Fitting a minibinder to a PadR family regulator

A tyrosine on one helix of the target, a PadR family transcriptional regulator from Actinomycetes, marked the site studied here. The site also included a second helical tyrosine, small glycine and alanine residues, and an arginine-rich strand. A 64-residue helical minibinder was mutated against it, and each candidate was compared with the best design so far, called the baseline. All structures and effects on binding were computed from a model of the interface, not measured.

Target sequence: MRPDSRPALREPSYFVLAALLGGKLHGYAVIKRVAELSDGRVKLAAGSLYSVLDRLLGEGLVAAAGEEIVNGRARRYYRLTDEGRSVLAEEADRLARAARVVTDRLPRLGLLPGSPGHPSNVRIKPA

Starting binder: QPPGNVKIEDVRAILLDLIGPESEAMEAAFRRIDWDELKRRYPNLSLEELLNKAMDEFEAALRQ

The predicted pose of the binder on its target:
Amino acid sequence: MRPDSRPALREPSYFVLAALLGGKLHGYAVIKRVAELSDGRVKLAAGSLYSVLDRLLGEGLVAAAGEEIVNGRARRYYRLTDEGRSVLAEEADRLARAARVVTDRLPRLGLLPGSPGHPSNVRIKPA
Amino acid sequence: QPPGNVKIEDVRAILLDLIGPESEAMEAAFRRIDWDELKRRYPNLSLEELLNKAMDEFEAALRQ
């Protein structure tokens, strides 16, 4: 267990923050945007979204961006805070570095099947 | 809120806020949610679990 408190973005939190990069959204719009950005890998149930937003609000990464009356009903909007933008950017860089550990090496070793620039499609078959 | 003490009115308000209906079809689908039945069927579910059940009903009603 880590002794220091450091924001570790779980995948749903990452995509919720990313969804808000384009401006404030209400909750259902966040669900749709998260699914779009994750190519369908992250499909938030309503309770999951509520829990994620509650946590991100408590951590100061997201803030309420006002309410509007839509068809006689209040609609709450959420926005990314400056800290949220910073945490998201840092996590995105960390993920990019992690991915490069693999992707930079596999083409040079000839192990990535079907990669652009792969010298051949010869594969090392598992035993 | 603790399980079994969730006010169904709070679930309704949160879900309505999350959905933010933008069309007559969405509004009609939201109105078709049977809140009394949800509370009766699931008297001990948490807020998050009730939101999930209600969203399922909304999406089912939106499809027909």

Initially, binder Ile14, Leu47 and Leu51 rested against that first tyrosine, target Tyr50, while binder Met26 and Met55 met target Tyr28. Binder Glu22 and Glu27 formed salt bridges with target Arg75 and Arg73, respectively.

The first candidate carried D17R and L18F and was predicted to fall far short of the baseline. Binder Asp17 had hydrogen-bonded to the backbone of target Arg76, and binder Leu18 had shared a backbone hydrogen bond with target Tyr28. The candidate could not be placed reliably, so its contacts offered no explanation.

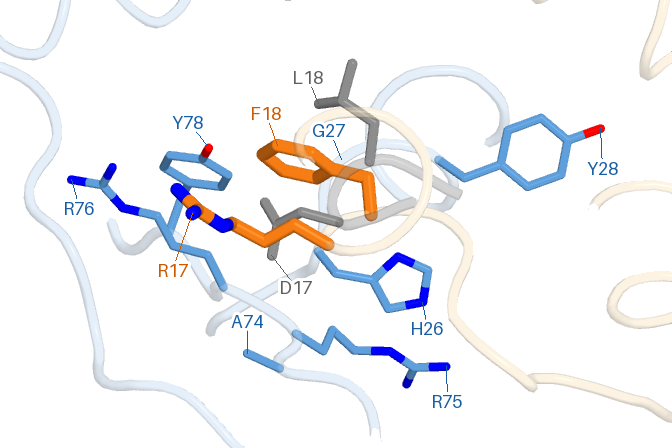
L18F and D17R are overlaid on the earlier pose near target Tyr28 and Arg76, with old side chains gray, new ones orange and target residues blue. Only one of the repeated predictions is pictured each time, with dashes for its possible hydrogen bonds; the text follows the consensus of the predictions, so the two can differ.

Against the baseline, the candidate with E27S and E59K was predicted to be the weaker binder. Binder Glu27 had engaged target Asn71 and Arg73, whereas the shorter, neutral serine made only a hydrogen bond to Arg73. Binder position 59 grazed target Tyr28 either way. The lost salt bridge may have mattered, although neither mutation was tested alone.

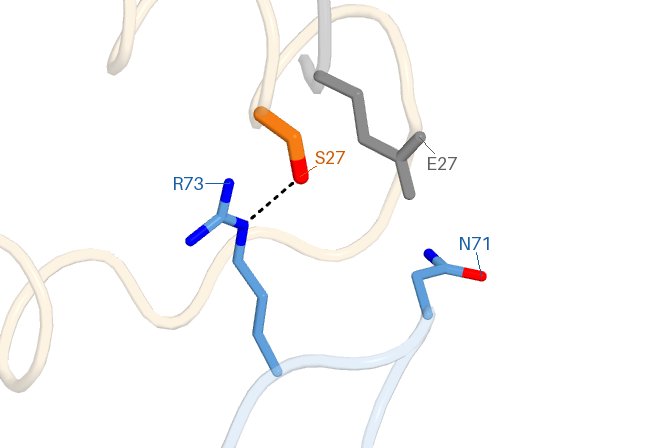
E27S is shown with target Asn71 and Arg73.

When L18F and N52S were applied, predicted binding went up. In binder helix 1, Phe18 kept the backbone bond to target Tyr28 and added packing against Gly27, Ala46, Leu49, Tyr50 and Leu53, suggesting that the ring filled a hydrophobic pocket better than leucine. Binder Ser52 retained asparagine's hydrogen bond to the target backbone at Gly47, but not at Ala46. Elsewhere, binder Glu59 settled against target Tyr28, and binder Glu27 released target Asn71 and Arg73. Both mutations entered the baseline.

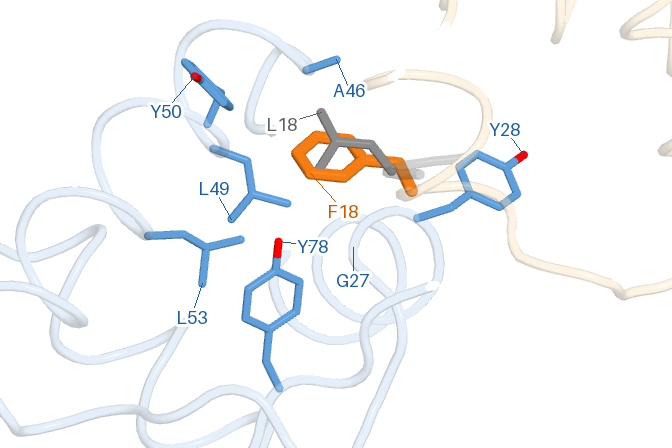
L18F is shown among target Gly27, Tyr28, Ala46, Leu49, Tyr50 and Leu53.

With D17Q, P21D and E48T, engagement was expected to be severely impaired. Binder residue 17 moved from target Arg76 to Ala74, and binder residue 48 kept target Gly47 but lost Tyr50. Binder Asp21 formed a salt bridge with target Arg75, which proline had only brushed, but that new charge pair was evidently not enough.

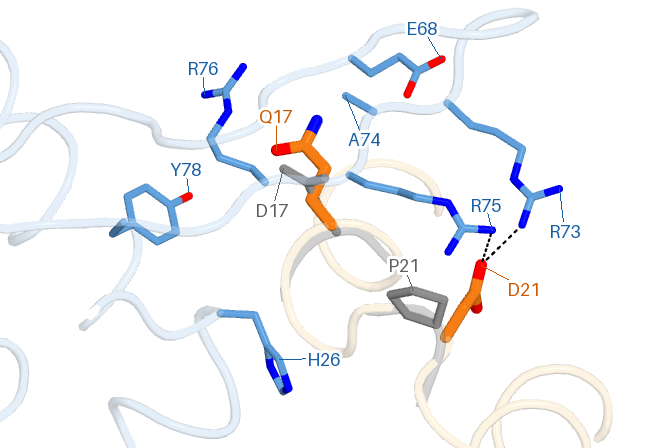
D17Q and P21D appear beside target Ala74, Arg75 and Arg76.

The candidate with L16F, F18G and G20A behaved in the model as a compromised binder. It adopted a different pose, in which the previously unengaged binder position 16 met target Ala46. Binder Gly18 lost the pocket contacts, and Ala20 lacked glycine's backbone bond to target Arg75. Removing the ring may have removed an anchor.

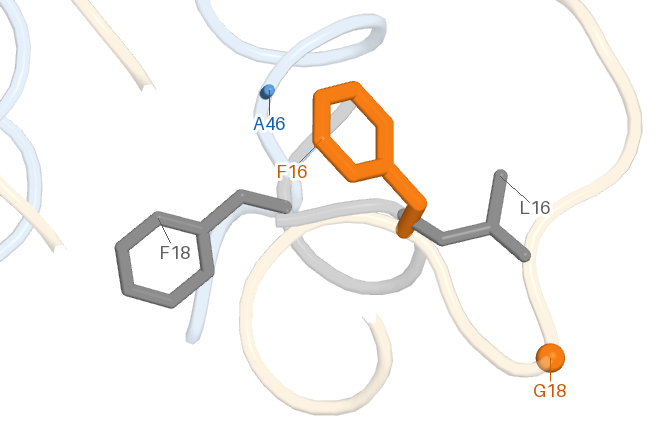
F18G and L16F are shown with target Ala46, the old binder overlaid on the new pose.

With L16E and D17R, the binder's computed hold was much weaker. The pose shifted and neither new side chain found a stable partner. Binder residue 17 left target Arg76, and binder Glu59 left target Tyr28, so the disturbance extended beyond the mutated helix.

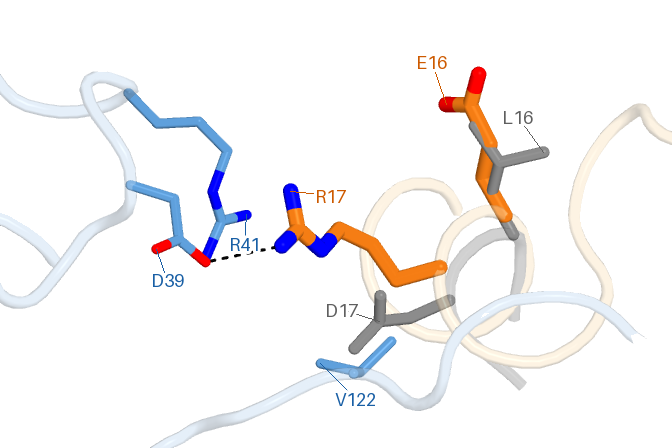
D17R and L16E are shown with target Asp39, Arg41 and Val122, the old binder overlaid on the new pose.

A candidate carrying G20T and E22K was predicted to underperform the baseline badly. In the binder's first loop, Gly20 had bonded through its backbone to target Arg75, while Glu22 lightly touched target His26. No dependable pose emerged. Threonine may have restricted the loop, or lysine may have been unwelcome near the target's arginines.

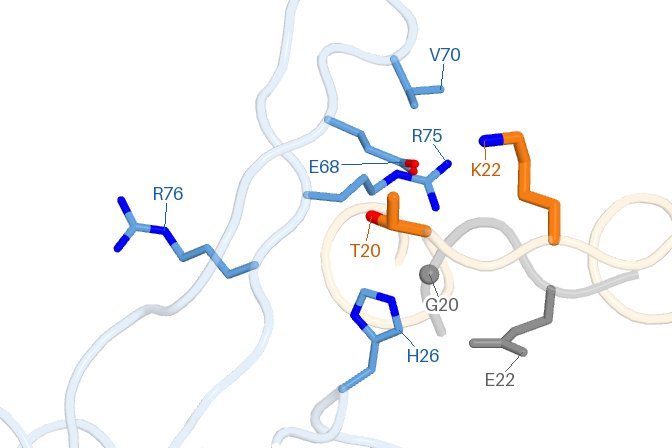
E22K and G20T are overlaid on the earlier pose near target His26 and Arg75.

Relative to the baseline, the L16W and P21K candidate was modelled as a far weaker binder. Binder Trp16 gained contact with target Arg73, while binder Lys21 only skimmed target Val70 and Arg75. Replacing proline with a positive residue beside arginine was a possible liability, but the contacts did not explain so large a decline.

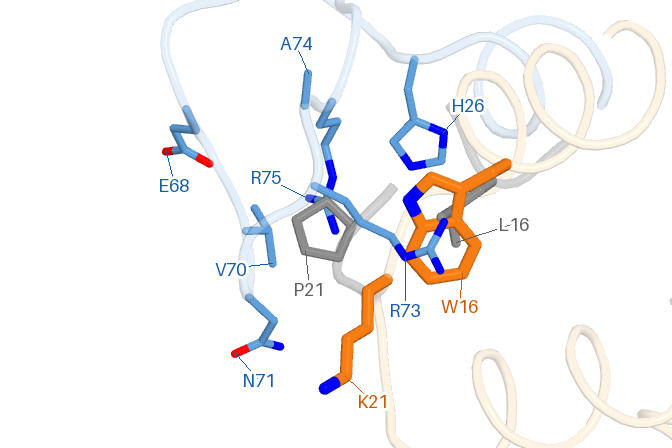
P21K and L16W appear with target Val70, Arg73 and Arg75.

Applying D17Q, L47M and F58Y sent predicted binding sharply down. Binder Asp17, Leu47 and Phe58 had leaned on target Arg76, Tyr50 and Tyr28, respectively. With several parts of the interface changed and no trustworthy pose, the cause remained unresolved.

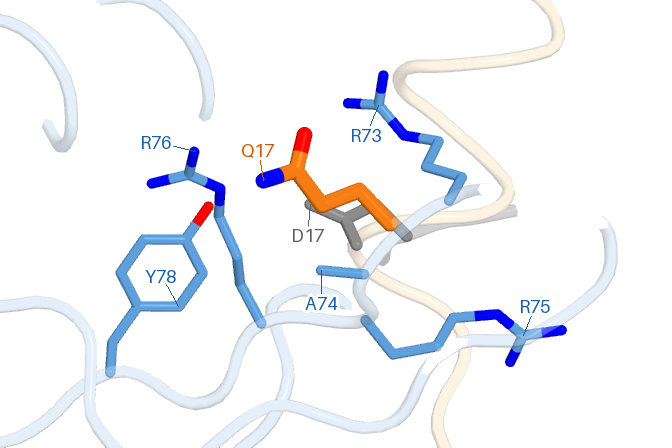
D17Q is overlaid on the earlier pose near target Ala74 and Arg76.

Once the binder took on I14V and M26S, its predicted engagement was impaired. Binder Val14 still reached target Tyr50, but binder Ser26 lost methionine's contact with target Tyr28. Both mutations removed nonpolar bulk, plausibly leaving the tyrosines less well covered.

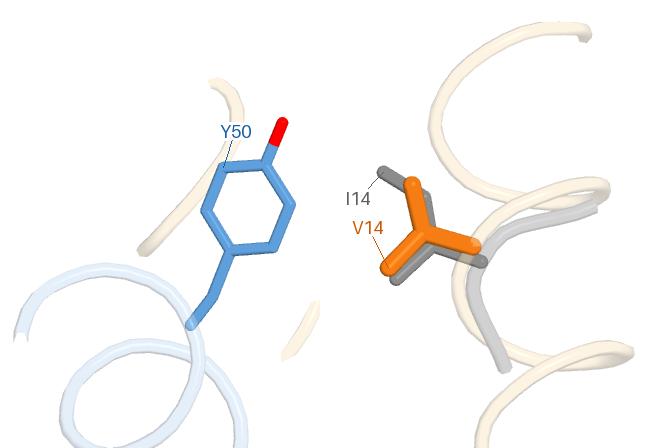
I14V is shown beside target Tyr50.

The candidate with L16E, P21F and E48P behaved in the model as an improved binder. Binder Glu16 formed a salt bridge with target Arg73, where leucine had lacked a stable partner. Binder Phe21 lay against the same arginine, and binder Glu27 recovered its salt bridge to it. Carboxylates and an aromatic ring suit arginine's flat, positive tip, which may explain the gain. In binder helix 4, Pro48 kept target Gly47 but gave up Tyr50. All three mutations joined the baseline.

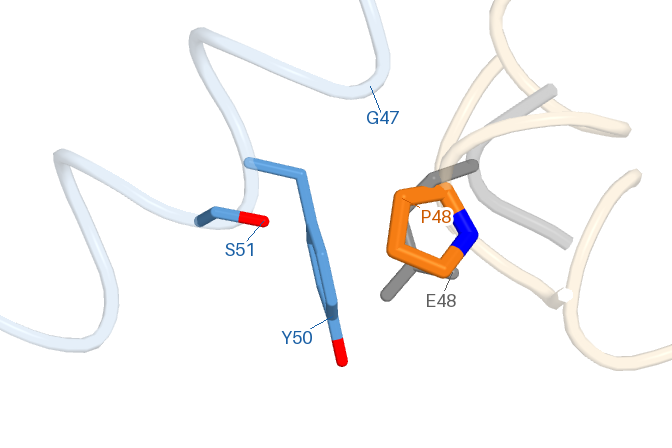
E48P is shown with target Gly47, Tyr50 and Ser51.

With F18Y and E27R, the predicted hold was far weaker, and no pose was credible. Tyrosine would add a polar hydroxyl where binder Phe18 had occupied the hydrophobic pocket. Arginine would reverse the charge that paired binder Glu27 with target Arg73. Either could have been costly.

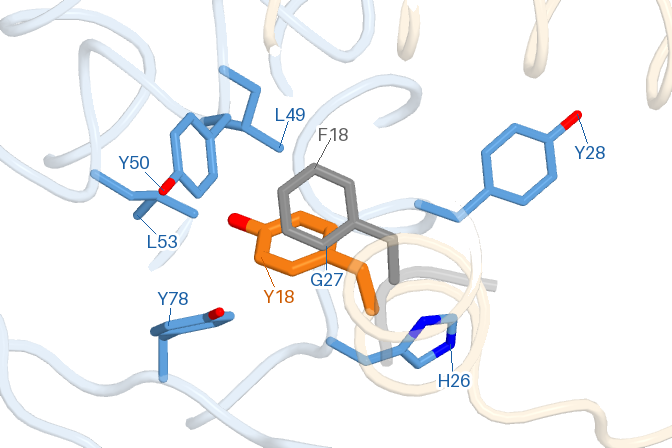
F18Y is overlaid on the earlier pose among target Leu49, Tyr50, Leu53 and Tyr78.

A candidate carrying E16R and F18M was computed to underperform the baseline. Binder Arg16 lost the salt bridge to target Arg73, and neighbouring Asp17 disengaged from target Arg76. Binder Met18 still touched target Gly27, Ala46 and Leu49 but missed Tyr50 and Leu53, suggesting that a flexible chain filled the pocket less completely than a ring.

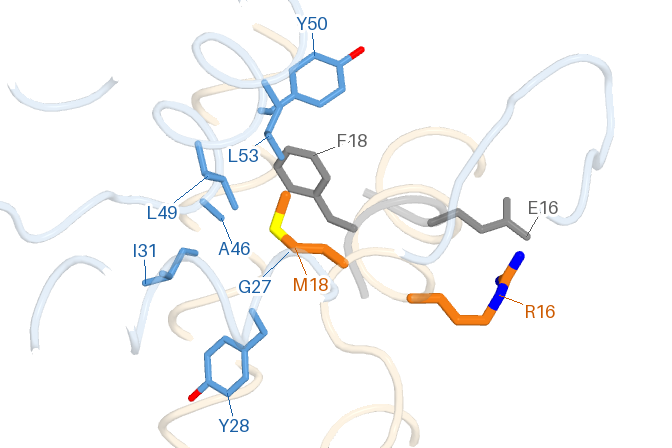
F18M and E16R appear with target Gly27, Ala46, Leu49, Tyr50 and Leu53.

Compared with the baseline, the E22K and E27L candidate was predicted to bind much more weakly. Binder Glu22 had rested on target His26, and binder Glu27 had paired with target Arg73. Losing both acids may have spoiled the match to this basic surface, though there was no reliable pose to confirm it.

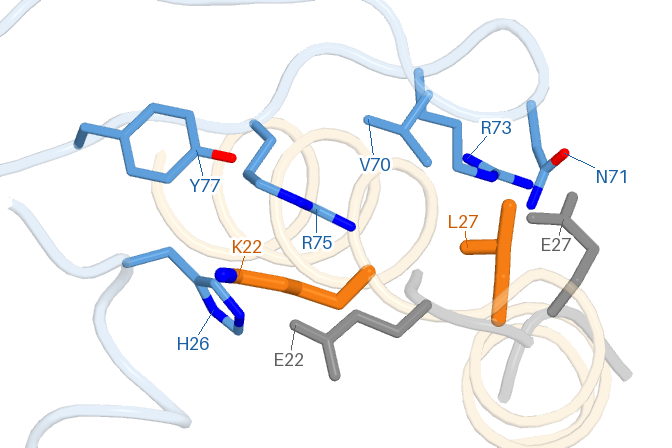
E22K and E27L are overlaid on the earlier pose near target His26, Arg73 and Arg75.

When E22Q and P48L were introduced, computed binding dropped steeply. Binder Gln22 kept target His26 and added a hydrogen bond to Arg75, while binder Leu48 reached target Tyr50 as well as Gly47. However, binder Leu47 lost target Tyr50, binder Leu51 lost target Gly47, and binder Asp17 lost its salt bridge to target Arg76. The larger residue at position 48 may have displaced its neighbours.

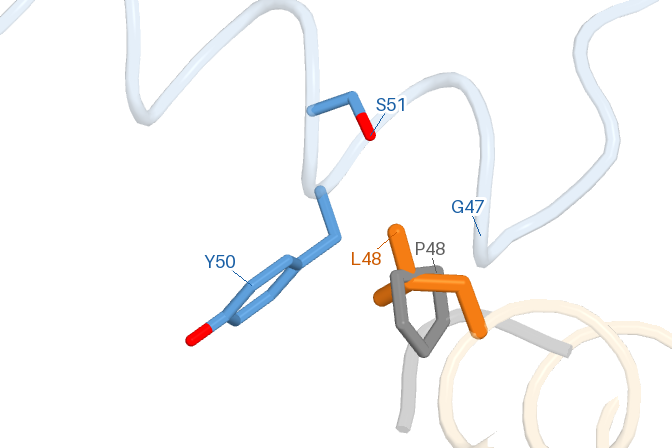
P48L is shown with target Gly47, Tyr50 and Ser51.

With E16W, F21Y and E27H, engagement was expected to be impaired. Binder Trp16 still touched target Arg73 but could form no salt bridge, binder Tyr21 left that arginine and merely grazed target Arg75, and binder His27 had no lasting partner. Dismantling the group around Arg73 was a likely cause.

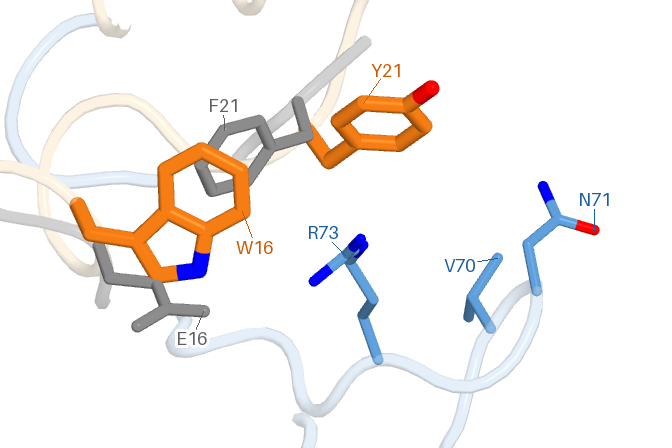
F21Y and E16W appear with target Val70, Asn71 and Arg73.

The candidate with D17R and W35F behaved in the model as a better binder. Binder Asp17 had paired with target Arg76 but sat near the like-charged Glu67. Arg17 instead formed a salt bridge with target Glu67, lay along Ala74 and Arg76, and shared a backbone hydrogen bond with Arg76. Binder Glu16 traded its salt bridge for a bond to the backbone of target Ala74, binder Phe21 gained target Val70, and binder Met26 left target Tyr28. Binder position 35 had no stable target contact either way, though an indirect contribution remained possible. Both mutations were kept. D17R had also appeared in two much poorer candidates, so its value probably depended on the surrounding sequence.

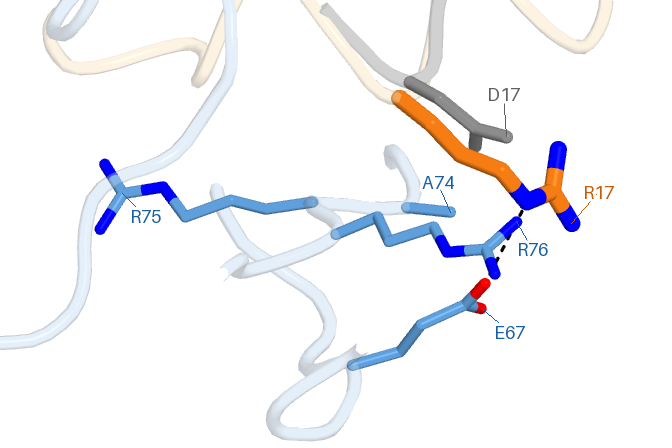
D17R is shown with target Glu67, Ala74, Arg75 and Arg76.

With F18D and E27W, the modelled hold was far weaker, and the binder's placement was uncertain. Aspartate would put a charge in the nonpolar pocket that binder Phe18 had filled, while tryptophan could not replace the salt bridge from binder Glu27 to target Arg73.

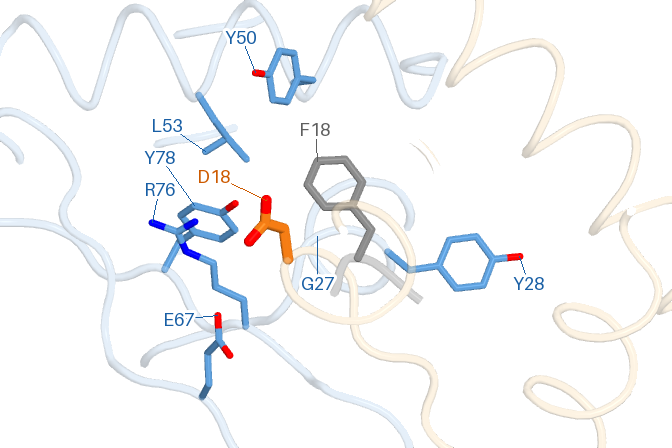
F18D is overlaid on the earlier pose near target Tyr28, Tyr50, Leu53 and Tyr78.

The best design was therefore the candidate that added D17R and W35F to L16E, L18F, P21F, E48P and N52S. It was predicted to bind far better than the starting design, with a confidently modelled interface.

Final binder: QPPGNVKIEDVRAILERFIGFESEAMEAAFRRIDFDELKRRYPNLSLPELLSKAMDEFEAALRQ

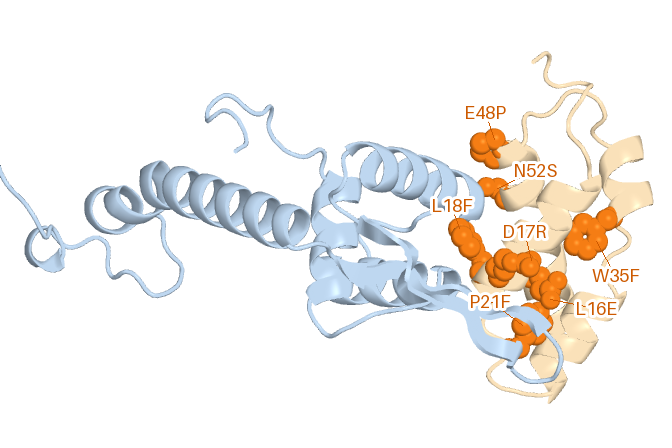
The final complex shows the target in pale blue and the binder in pale orange, with side chains that differ from the start as orange spheres.

Because mutations always came in groups, the lessons for single positions were inferences. The predictions favored phenylalanine at binder position 18, among target Gly27, Ala46, Leu49, Tyr50, Leu53 and Tyr78, with its backbone bonded to Tyr28. They favored nonpolar cover for target Tyr50 and Tyr28 from binder Ile14, Leu47, Leu51 and Met55, and compact residues at binder positions 48 and 52 against target Gly47. Along the strand, they favored binder Glu16, Phe21 and Glu27 around target Arg73, binder Gly20 beside target Arg75 and, in that setting, binder Arg17 facing target Glu67. They disfavored candidates that replaced binder Phe18 or Gly20, removed the acid at binder position 22 or 27, or trimmed the hydrophobic residues beside the target's tyrosines.